# Variants of a nanobody against a Flavobacteriaceae YCII-related protein

The target is a YCII-related domain-containing protein from Flavobacteriaceae.

Target sequence: MFIINFNFVKPIEEVNRFTEDHRNYISEQYNTGKFIIGGPKSPRTGGIVIANCDSKEEVYEILDKDPLIQKEVAEYSIIEFTPVMSTTDLNHYHQ

Starting nanobody, numbered sequentially along the chain: EVQLVESGGGLVKPGGSLRLSCAASGRTISDYNMAWFRQAPGKEREFVSAIRITGFTGYADSVKGRFTISRDNAKNSLYLQMNSLRAEDTAVYYCAANNGYGTVRNEGDYEYWGQGTLVTVSS

Computed backbone of the complex, before any changes:
């Protein structure tokens, strides 16, 4: 399982030009179950997403198609972790 | 371990071209995000270009359209083709690699660095 850390690399005014396309793309990843939960950071320097992907290569393939990444207004880093504890609603992610 | 050695720097006139090379050893570069950074005299080191493990490329705005990053996995080498060179491109150019989990624009996310190669653009 992965934590995706998005960071803006342009002023927020330029990032906002692509936010609608980004949200549409990200919404598709939630619909497929690849993304579990996510949202903007506080302060709004980027966003966080928790992803249930099979490999880091799958994460890269998804993220490299993101409008924010394609337009080079954001970049990302990832953290891989093993889910071993959660609330009851999320027990099916445990390894 | 990855060891990185840059070459191809030199003196060139404005409008000219250079091709930088970064020979890697110890590990296969196809497993790494690879980047070029540069440092002009009296300035902080800045991002120039990167190629992700996936082959996706990114560029600083100042070099976009003039510089092209590429890699040759068979030769285990990273390249930077620099065209339409300007005086402000004068810097030491560094090759760098990270393990694929870090960002590509932040120098702090790169674990492996070359010694640098000097590019001077002058009349």
């Amino acid at each position: 399982m992965f934590i995706i850390n998005f960071n803006f690399v342009k002023p927020i005014e330029e990032v906002n030009r692509f936010t609608e396309d980004h949200r549409n793309y990200i919404s598709e990843q939630y619909n497929t179950g690849k993304f579990i939960i996510g949202g903007p950071k506080s302060p709004r320097t980027g966003g966080i997403v928790i992803a249930n992907c099979d490999s880091k290569e799958e994460v890269y393939e998804i993220l490299d198609k993101d409008p924010l990444i394609q337009k080079e207004v954001a970049e990302y880093s990832i953290i891989e972790f093993t889910p071993v504890m959660s609330t009851t609603d999320l027990n099916h992610y445990h390894q | 371990e990855v060891q990185l050695v840059e070459s191809g720097g030199g003196l060139v006139k404005p409008g000219g071209s250079l091709r930088l090379s970064c020979a890697a050893s110890g590990r296969t570069i196809s497993d790494y995000n690879m980047a070029w950074f540069r440092q002009a005299p009296g300035k902080e080191r800045e991002f120039v270009s990167a190629i992700r493990i996936t082959g996706f490329t990114g560029y600083a705005d100042s070099v976009k359209g003039r510089f092209t990053i590429s890699r040759d996995n068979a030769k285990n080498s990273l390249y930077l083709q620099m065209n339409s060179l300007r005086a402000e491109d004068t810097a030491v150019y560094y090759c760098a690699a990270n393990n694929g989990y870090g960002t590509v624009r932040n120098e702090g996310d790169y674990e492996y660095w070359g010694q640098g190669t000097l590019v001077t653009v002058s009349s």

Every structure and binding effect here is a computed prediction, presumably a reasonable guess, and none has been measured.

1. We begin with T103->Y in the binder's CDR3, and predicted affinity increases. The threonine rests against E75 and S77 on a target strand. Tyrosine keeps those contacts, adds target Y76, and reaches target N5 and N7 on another strand, hydrogen bonding to both. A side chain long enough to span the two strands seems useful here. This variant becomes the parent sequence, on which further substitutions are made.

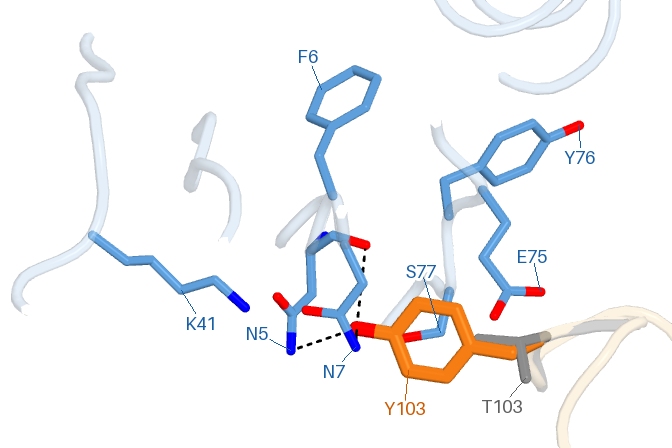
T103->Y, with the old side chain in gray, the new one in orange, and target residues including N5, N7, E75 and S77 in blue. Here and below, any dashes link polar atoms that lie close in one sampled model; some don't hold up in repeat predictions, and the text doesn't count them.

2. The next variant pairs R105->Y with N106->Q in CDR3, and it ranks far lower. In the parent sequence, binder R105 forms a salt bridge with target E72 and lies against target V9 and E75, while binder N106 only grazes E75. The variant cannot be placed reliably, so its contacts are unknown. Losing a positive charge beside these glutamates is a plausible cause, though the substitutions are not separated.

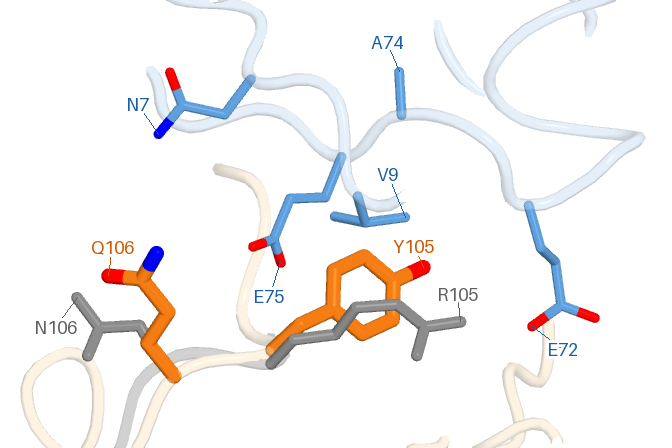
R105->Y and N106->Q, overlaid on the parent's pose, with target V9, E72 and E75.

3. With Y59->N in CDR2 and Y101->R in CDR3, the nanobody is predicted to bind far worse. Binder Y59 hydrogen bonds through its backbone to target E72. Binder Y101 sits against target K56 and I78, pairs backbones with I78, and hydrogen bonds to target E80. Arginine might be unwelcome so near K56, but with two changes and no trustworthy model of the complex, that is conjecture.

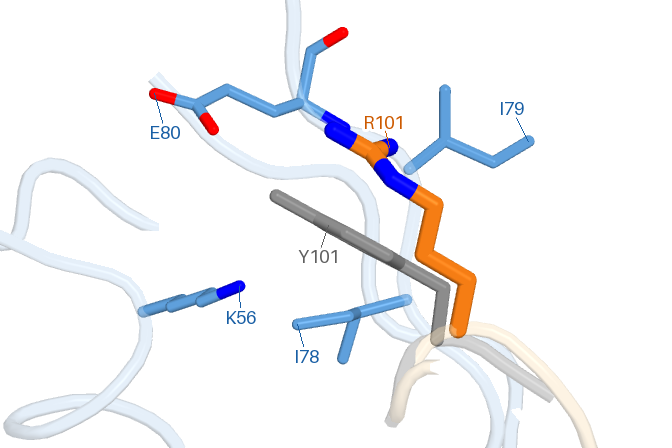
Y101->R, superimposed on the parent's pose, with target K56, I78, I79 and E80.

4. Combining Y103->H with R105->Y decreases predicted affinity sharply. This removes both the binder tyrosine that reaches target N5 and N7 and the arginine that pairs with target E72, and no dependable binding geometry emerges. Both variants carrying R105->Y so far fare badly, which casts suspicion on it without isolating it.

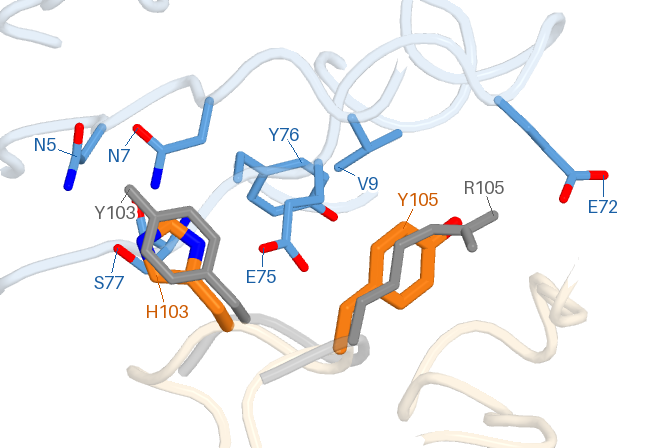
Y103->H and R105->Y beside target N5, N7, V9, E72 and E75.

5. A single CDR3 substitution, G100->S, ranks much lower. The binder's glycine makes a backbone hydrogen bond to Y60 on a target helix, and with serine the nanobody's placement becomes uncertain. Glycine fits tight spaces and adopts backbone angles that other residues resist, so even a small side chain may disturb this part of the loop.

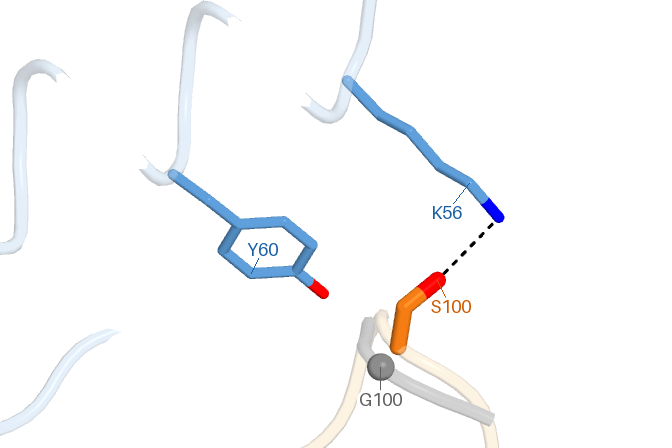
G100->S with target K56 and Y60.

6. Now we take Y101->Q alone, which is predicted to bind worse. It removes the ring that lies against target K56 and I78, along with the side chain's reach to target E80. The resulting complex is too uncertain to show what glutamine does instead. In this particular parent sequence, the tyrosine may help settle CDR3 against the target strand.

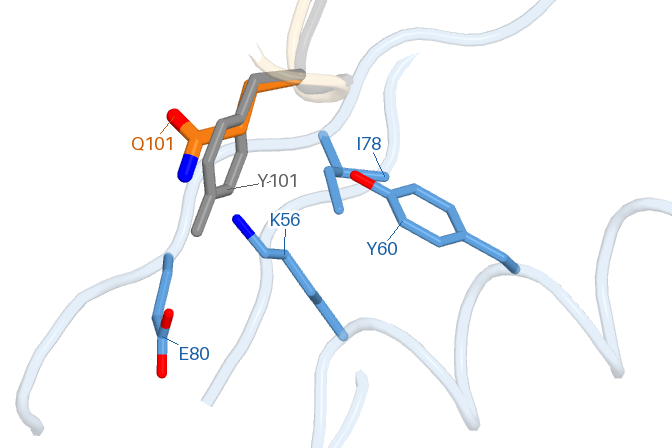
Y101->Q among target K56, Y60, I78 and E80.

7. Y59->N, Y101->V and Y103->K come together, and predicted affinity decreases greatly. The binder's three tyrosines engage the target around E72, I78 and N5 respectively, so widely spaced parts of the interface change at once. The variant has no reliable docked position. Giving up so much packing surface could explain this, but we cannot divide the blame.

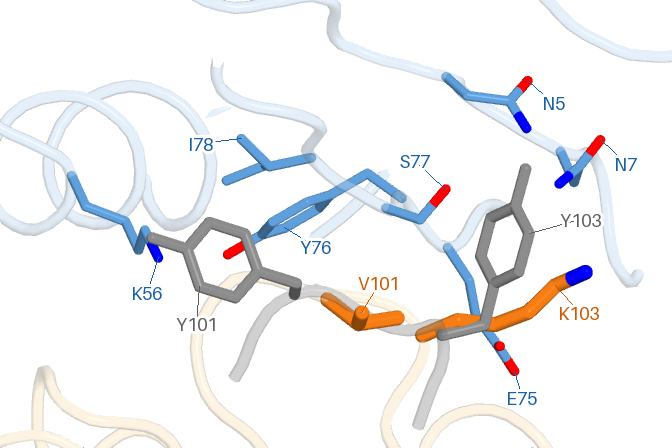
Y103->K and Y101->V with target N5, N7, K56, E75 and I78.

8. The variant with F56->G in CDR2 ranks lower. The binder's phenylalanine covers D64, I69 and Q70 in the helical part of the target site, whereas glycine only brushes D64. Farther away, binder Y103 stops packing against target N5. The likely lesson is that position 56 benefits from a side chain that can cover some target surface.

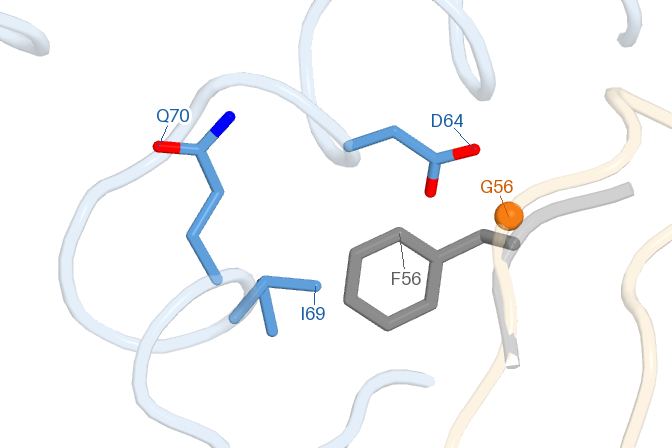
F56->G opposite target D64, I69 and Q70.

9. With G102->K and Y103->M in CDR3, the nanobody is predicted to bind far better. Lysine, like the glycine before it, hardly meets target Y76 and S77. Methionine gives up tyrosine's hydrogen bonds but still lies across target N5, N7, E75, Y76 and S77, and adds F6. Meanwhile, binder R52 loses its salt bridge to target D64. A flexible, nonpolar methionine may fit the strands more closely, or lysine may alter the loop's shape or complement the acidic site. Neither is tested alone, and both enter the parent sequence.

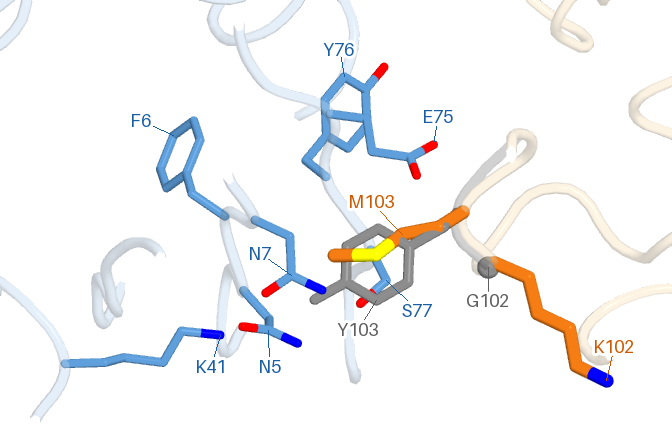
Y103->M and G102->K with target N5, F6, N7, E75, Y76 and S77.

10. Next comes Y59->K, and predicted affinity decreases. The backbone hydrogen bond from this position to target E72 survives, as it can with a different side chain. What disappears is the salt bridge between the binder's framework K64 and that same glutamate. The added lysine may disrupt an existing charge pairing, so a nearby acid does not guarantee that more positive charge helps.

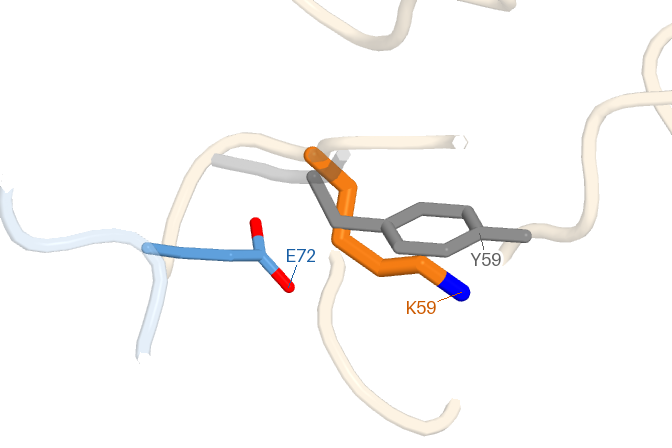
Y59->K next to target E72.

11. F56->N gives a variant that is predicted to bind worse. Asparagine still rests on target D64 but lacks phenylalanine's contacts with target I69 and Q70. Taken with the glycine result, this suggests that a small or polar residue is a poor replacement for a substantial hydrophobic one at binder position 56.

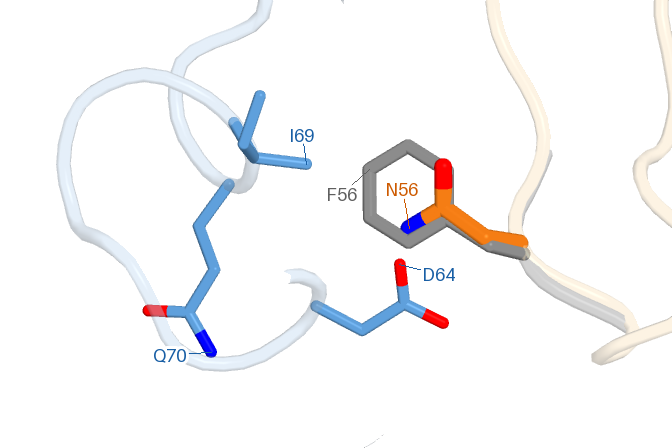
F56->N with target D64, I69 and Q70.

12. A variant combining F56->L, Y101->Q and V104->I ranks higher, and it becomes the parent sequence. Leucine touches only target D64, as asparagine does, but remains hydrophobic. Glutamine loses the bond to target E80, keeps the packing on target K56 and I78 and the backbone pairing, and adds a hydrogen bond to the I78 backbone. Isoleucine preserves valine's backbone bond to target E75, and binder R52 gains a bond to the backbone of target Y76. Y101->Q alone ranks lower in variant 6, so either its effect depends on its surroundings or its companions outweigh its cost.

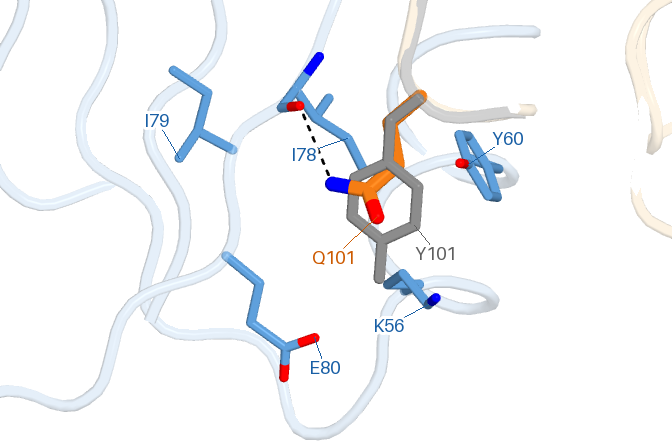
Y101->Q alongside target K56, Y60, I78, I79 and E80.

13. With I104->Y, predicted affinity decreases steeply. The backbone hydrogen bond to target E75 remains, and the ring even adds packing against that residue. However, binder D109 now lies near E75, bringing negative charges together. Binder R52 also loses its bond to the target Y76 backbone, and binder Q101 leaves target K56. The bulky ring seems to gain local contact by distorting the wider interface.

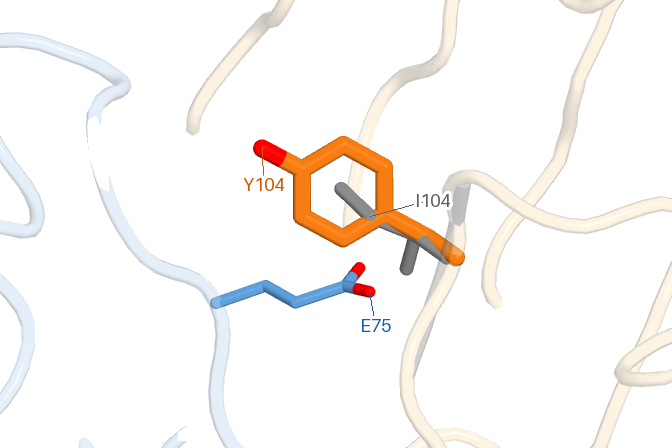
I104->Y beside target E75.

14. R52->L in CDR2, together with I104->V, is predicted to bind much worse. In the parent sequence, binder R52 lies against target Y76 and hydrogen bonds to both its side chain and its backbone, bonds that a leucine side chain cannot make. No convincing arrangement is found for the variant. Since valine at binder position 104 is compatible with earlier parent sequences, the missing arginine is the likelier cause.

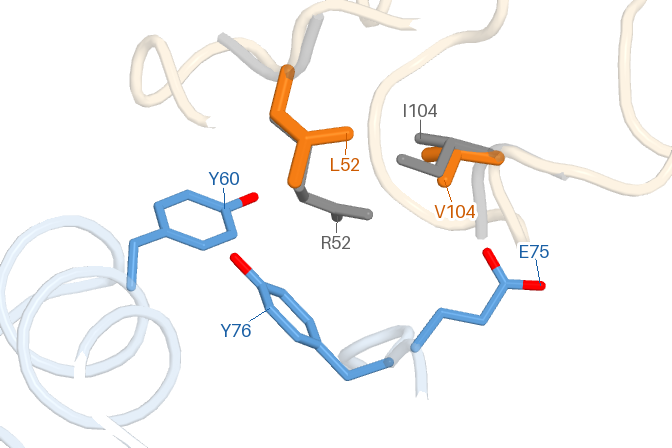
R52->L and I104->V, overlaid on the parent's pose, with target Y60, E75 and Y76.

15. Here I53->Y in CDR2 joins Q101->A and K102->S, and the variant ranks far lower. Tyrosine meets target Y60 just as isoleucine does, and serine, like lysine, stays at the fringe of the interface. Alanine still touches target I78 and gains a backbone bond to Y60, but loses the hydrogen bonds to I78 and the contact with target K56. That loosened strand pairing may matter most, although the other substitutions could contribute.

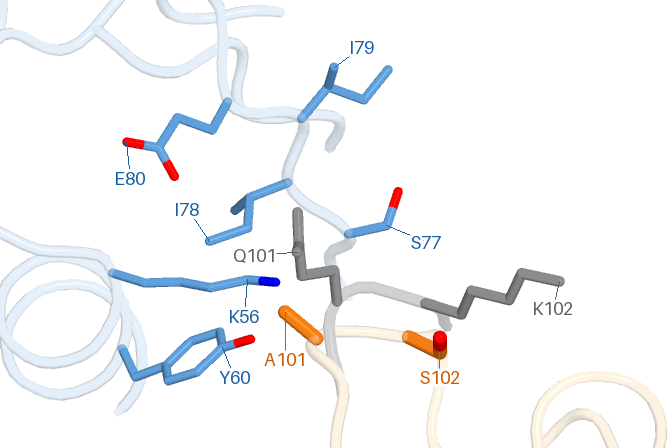
Q101->A and K102->S with target K56, Y60, S77 and I78.

16. Making R52->V, M103->Y and R105->T at once brings a large decrease in predicted affinity. Short side chains replace the binder arginines that hold target Y76 and E72, and the methionine spanning the target strands goes too. The new contacts cannot be read with confidence. Tyrosine at 103 is accommodated in variant 1, which points tentatively toward the arginines.

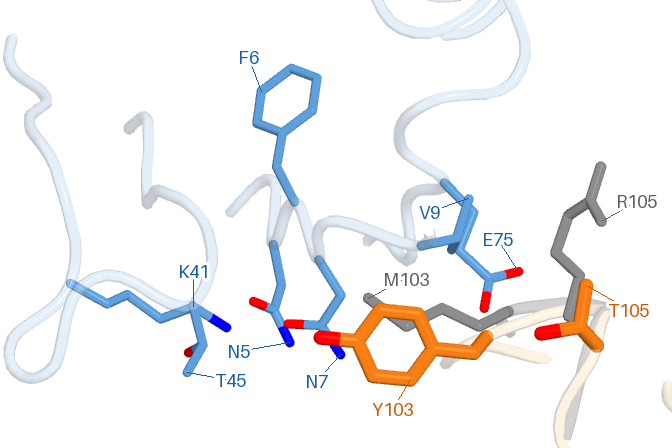
M103->Y and R105->T, superimposed on the parent's pose, with target N5, F6, N7, V9 and E75.

17. The pair T57->N and G100->W is predicted to bind far worse. Binder position 57 scarcely reaches target E72 with either residue. Tryptophan spreads over target K56, Y60 and I78, but glycine's backbone bond to Y60 is gone. Binder R52 loses a hydrogen bond to target Y76, binder Q101 loses target K56, and binder R105 approaches the similarly charged target K10. As with serine, a side chain at 100 appears to upset the loop's fit.

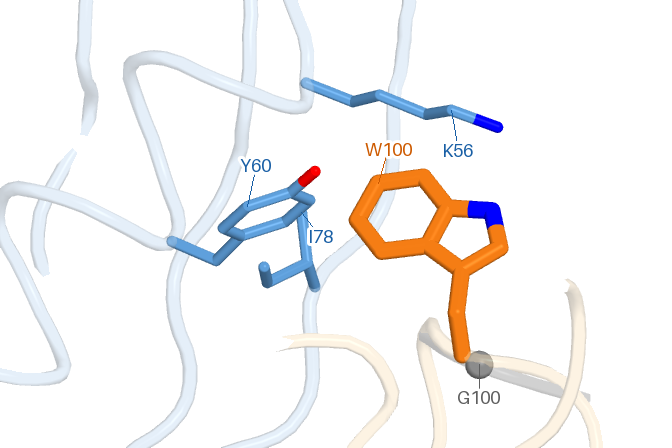
G100->W among target K56, Y60 and I78.

18. When R52->I accompanies I104->N, the variant ranks much lower. Isoleucine cannot reproduce arginine's hydrogen bonds to target Y76. Asparagine could in principle keep the backbone bond to target E75, but the modelled complex is too doubtful to tell. Every variant lacking binder R52 fares badly, though each carries other substitutions.

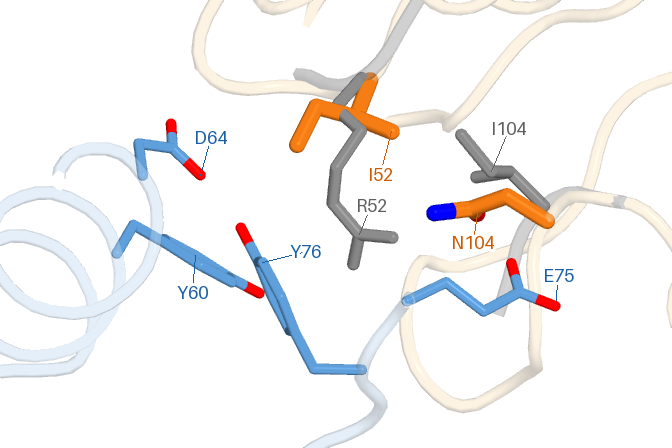
R52->I and I104->N, placed on the parent's pose, with target Y60, D64, E75 and Y76.

19. With G58->F, Q101->Y and M103->T, predicted affinity decreases markedly. Phenylalanine adds packing on target E72, tyrosine regains the bond to target E80, and binder R52 recovers its salt bridge with target D64 while losing the Y76 backbone. Threonine, however, retains only target E75 from methionine's broad footprint, and binder G100 and I104 lose their backbone bonds to the target. The gains apparently fail to offset a less well seated CDR3.

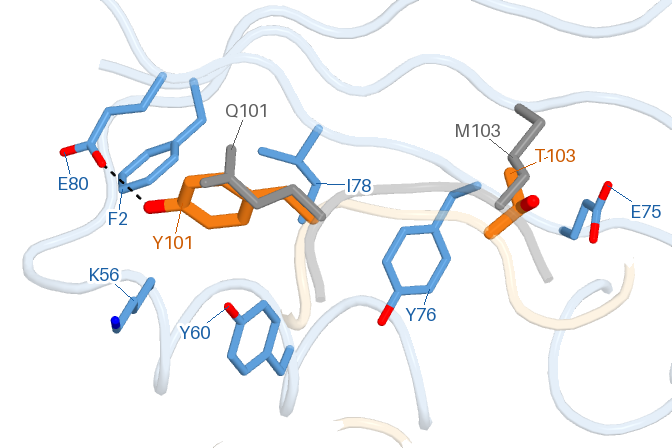
Q101->Y and M103->T with target K56, Y60, E75, I78 and E80.

The best design overall is variant 12. It carries F56->L, Y101->Q, G102->K, T103->M and V104->I relative to the start, has a confidently modelled interface, and is predicted to bind far better than the starting nanobody.

Final sequence: EVQLVESGGGLVKPGGSLRLSCAASGRTISDYNMAWFRQAPGKEREFVSAIRITGLTGYADSVKGRFTISRDNAKNSLYLQMNSLRAEDTAVYYCAANNGQKMIRNEGDYEYWGQGTLVTVSS

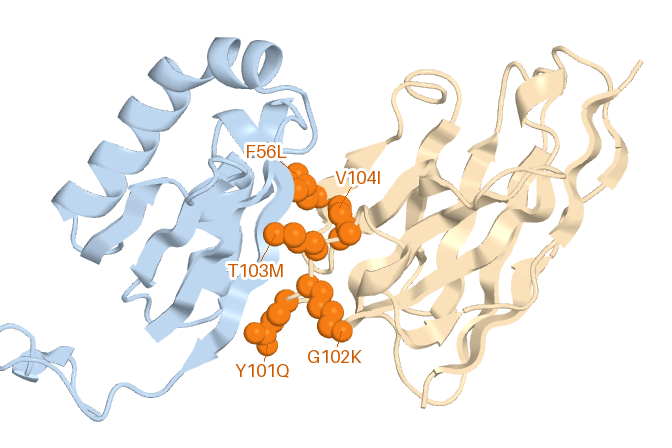
The final complex, with the target in pale blue, the binder in pale orange, and side chains that differ from the start as orange spheres.

So what does this target want from a binder? The predictions favor a CDR3 that lies along the target strands, with backbone hydrogen bonds from binder positions 100, 101 and 104 to target Y60, I78 and E75. They favor glycine at 100, glutamine or tyrosine at 101 depending on context, and a compact isoleucine or valine at 104. Position 103 does best with a long, uncharged side chain reaching target N5 and N7, particularly methionine accompanied by binder K102.

Around that loop, the predictions favor a sizeable hydrophobic residue at binder position 56 and, on evidence from combined substitutions, keeping binder R52 against target Y76 and binder R105 against target E72 and E75. The best design also retains its own Y59 and the framework salt bridges from D61 to target K10 and from K64 to target E72. The changes to avoid are a side chain at 100, a bulky ring at 104, a small or polar residue at 56, lysine at 59, and added bulk that gains local contact while breaking hydrogen bonds or pushing like charges together.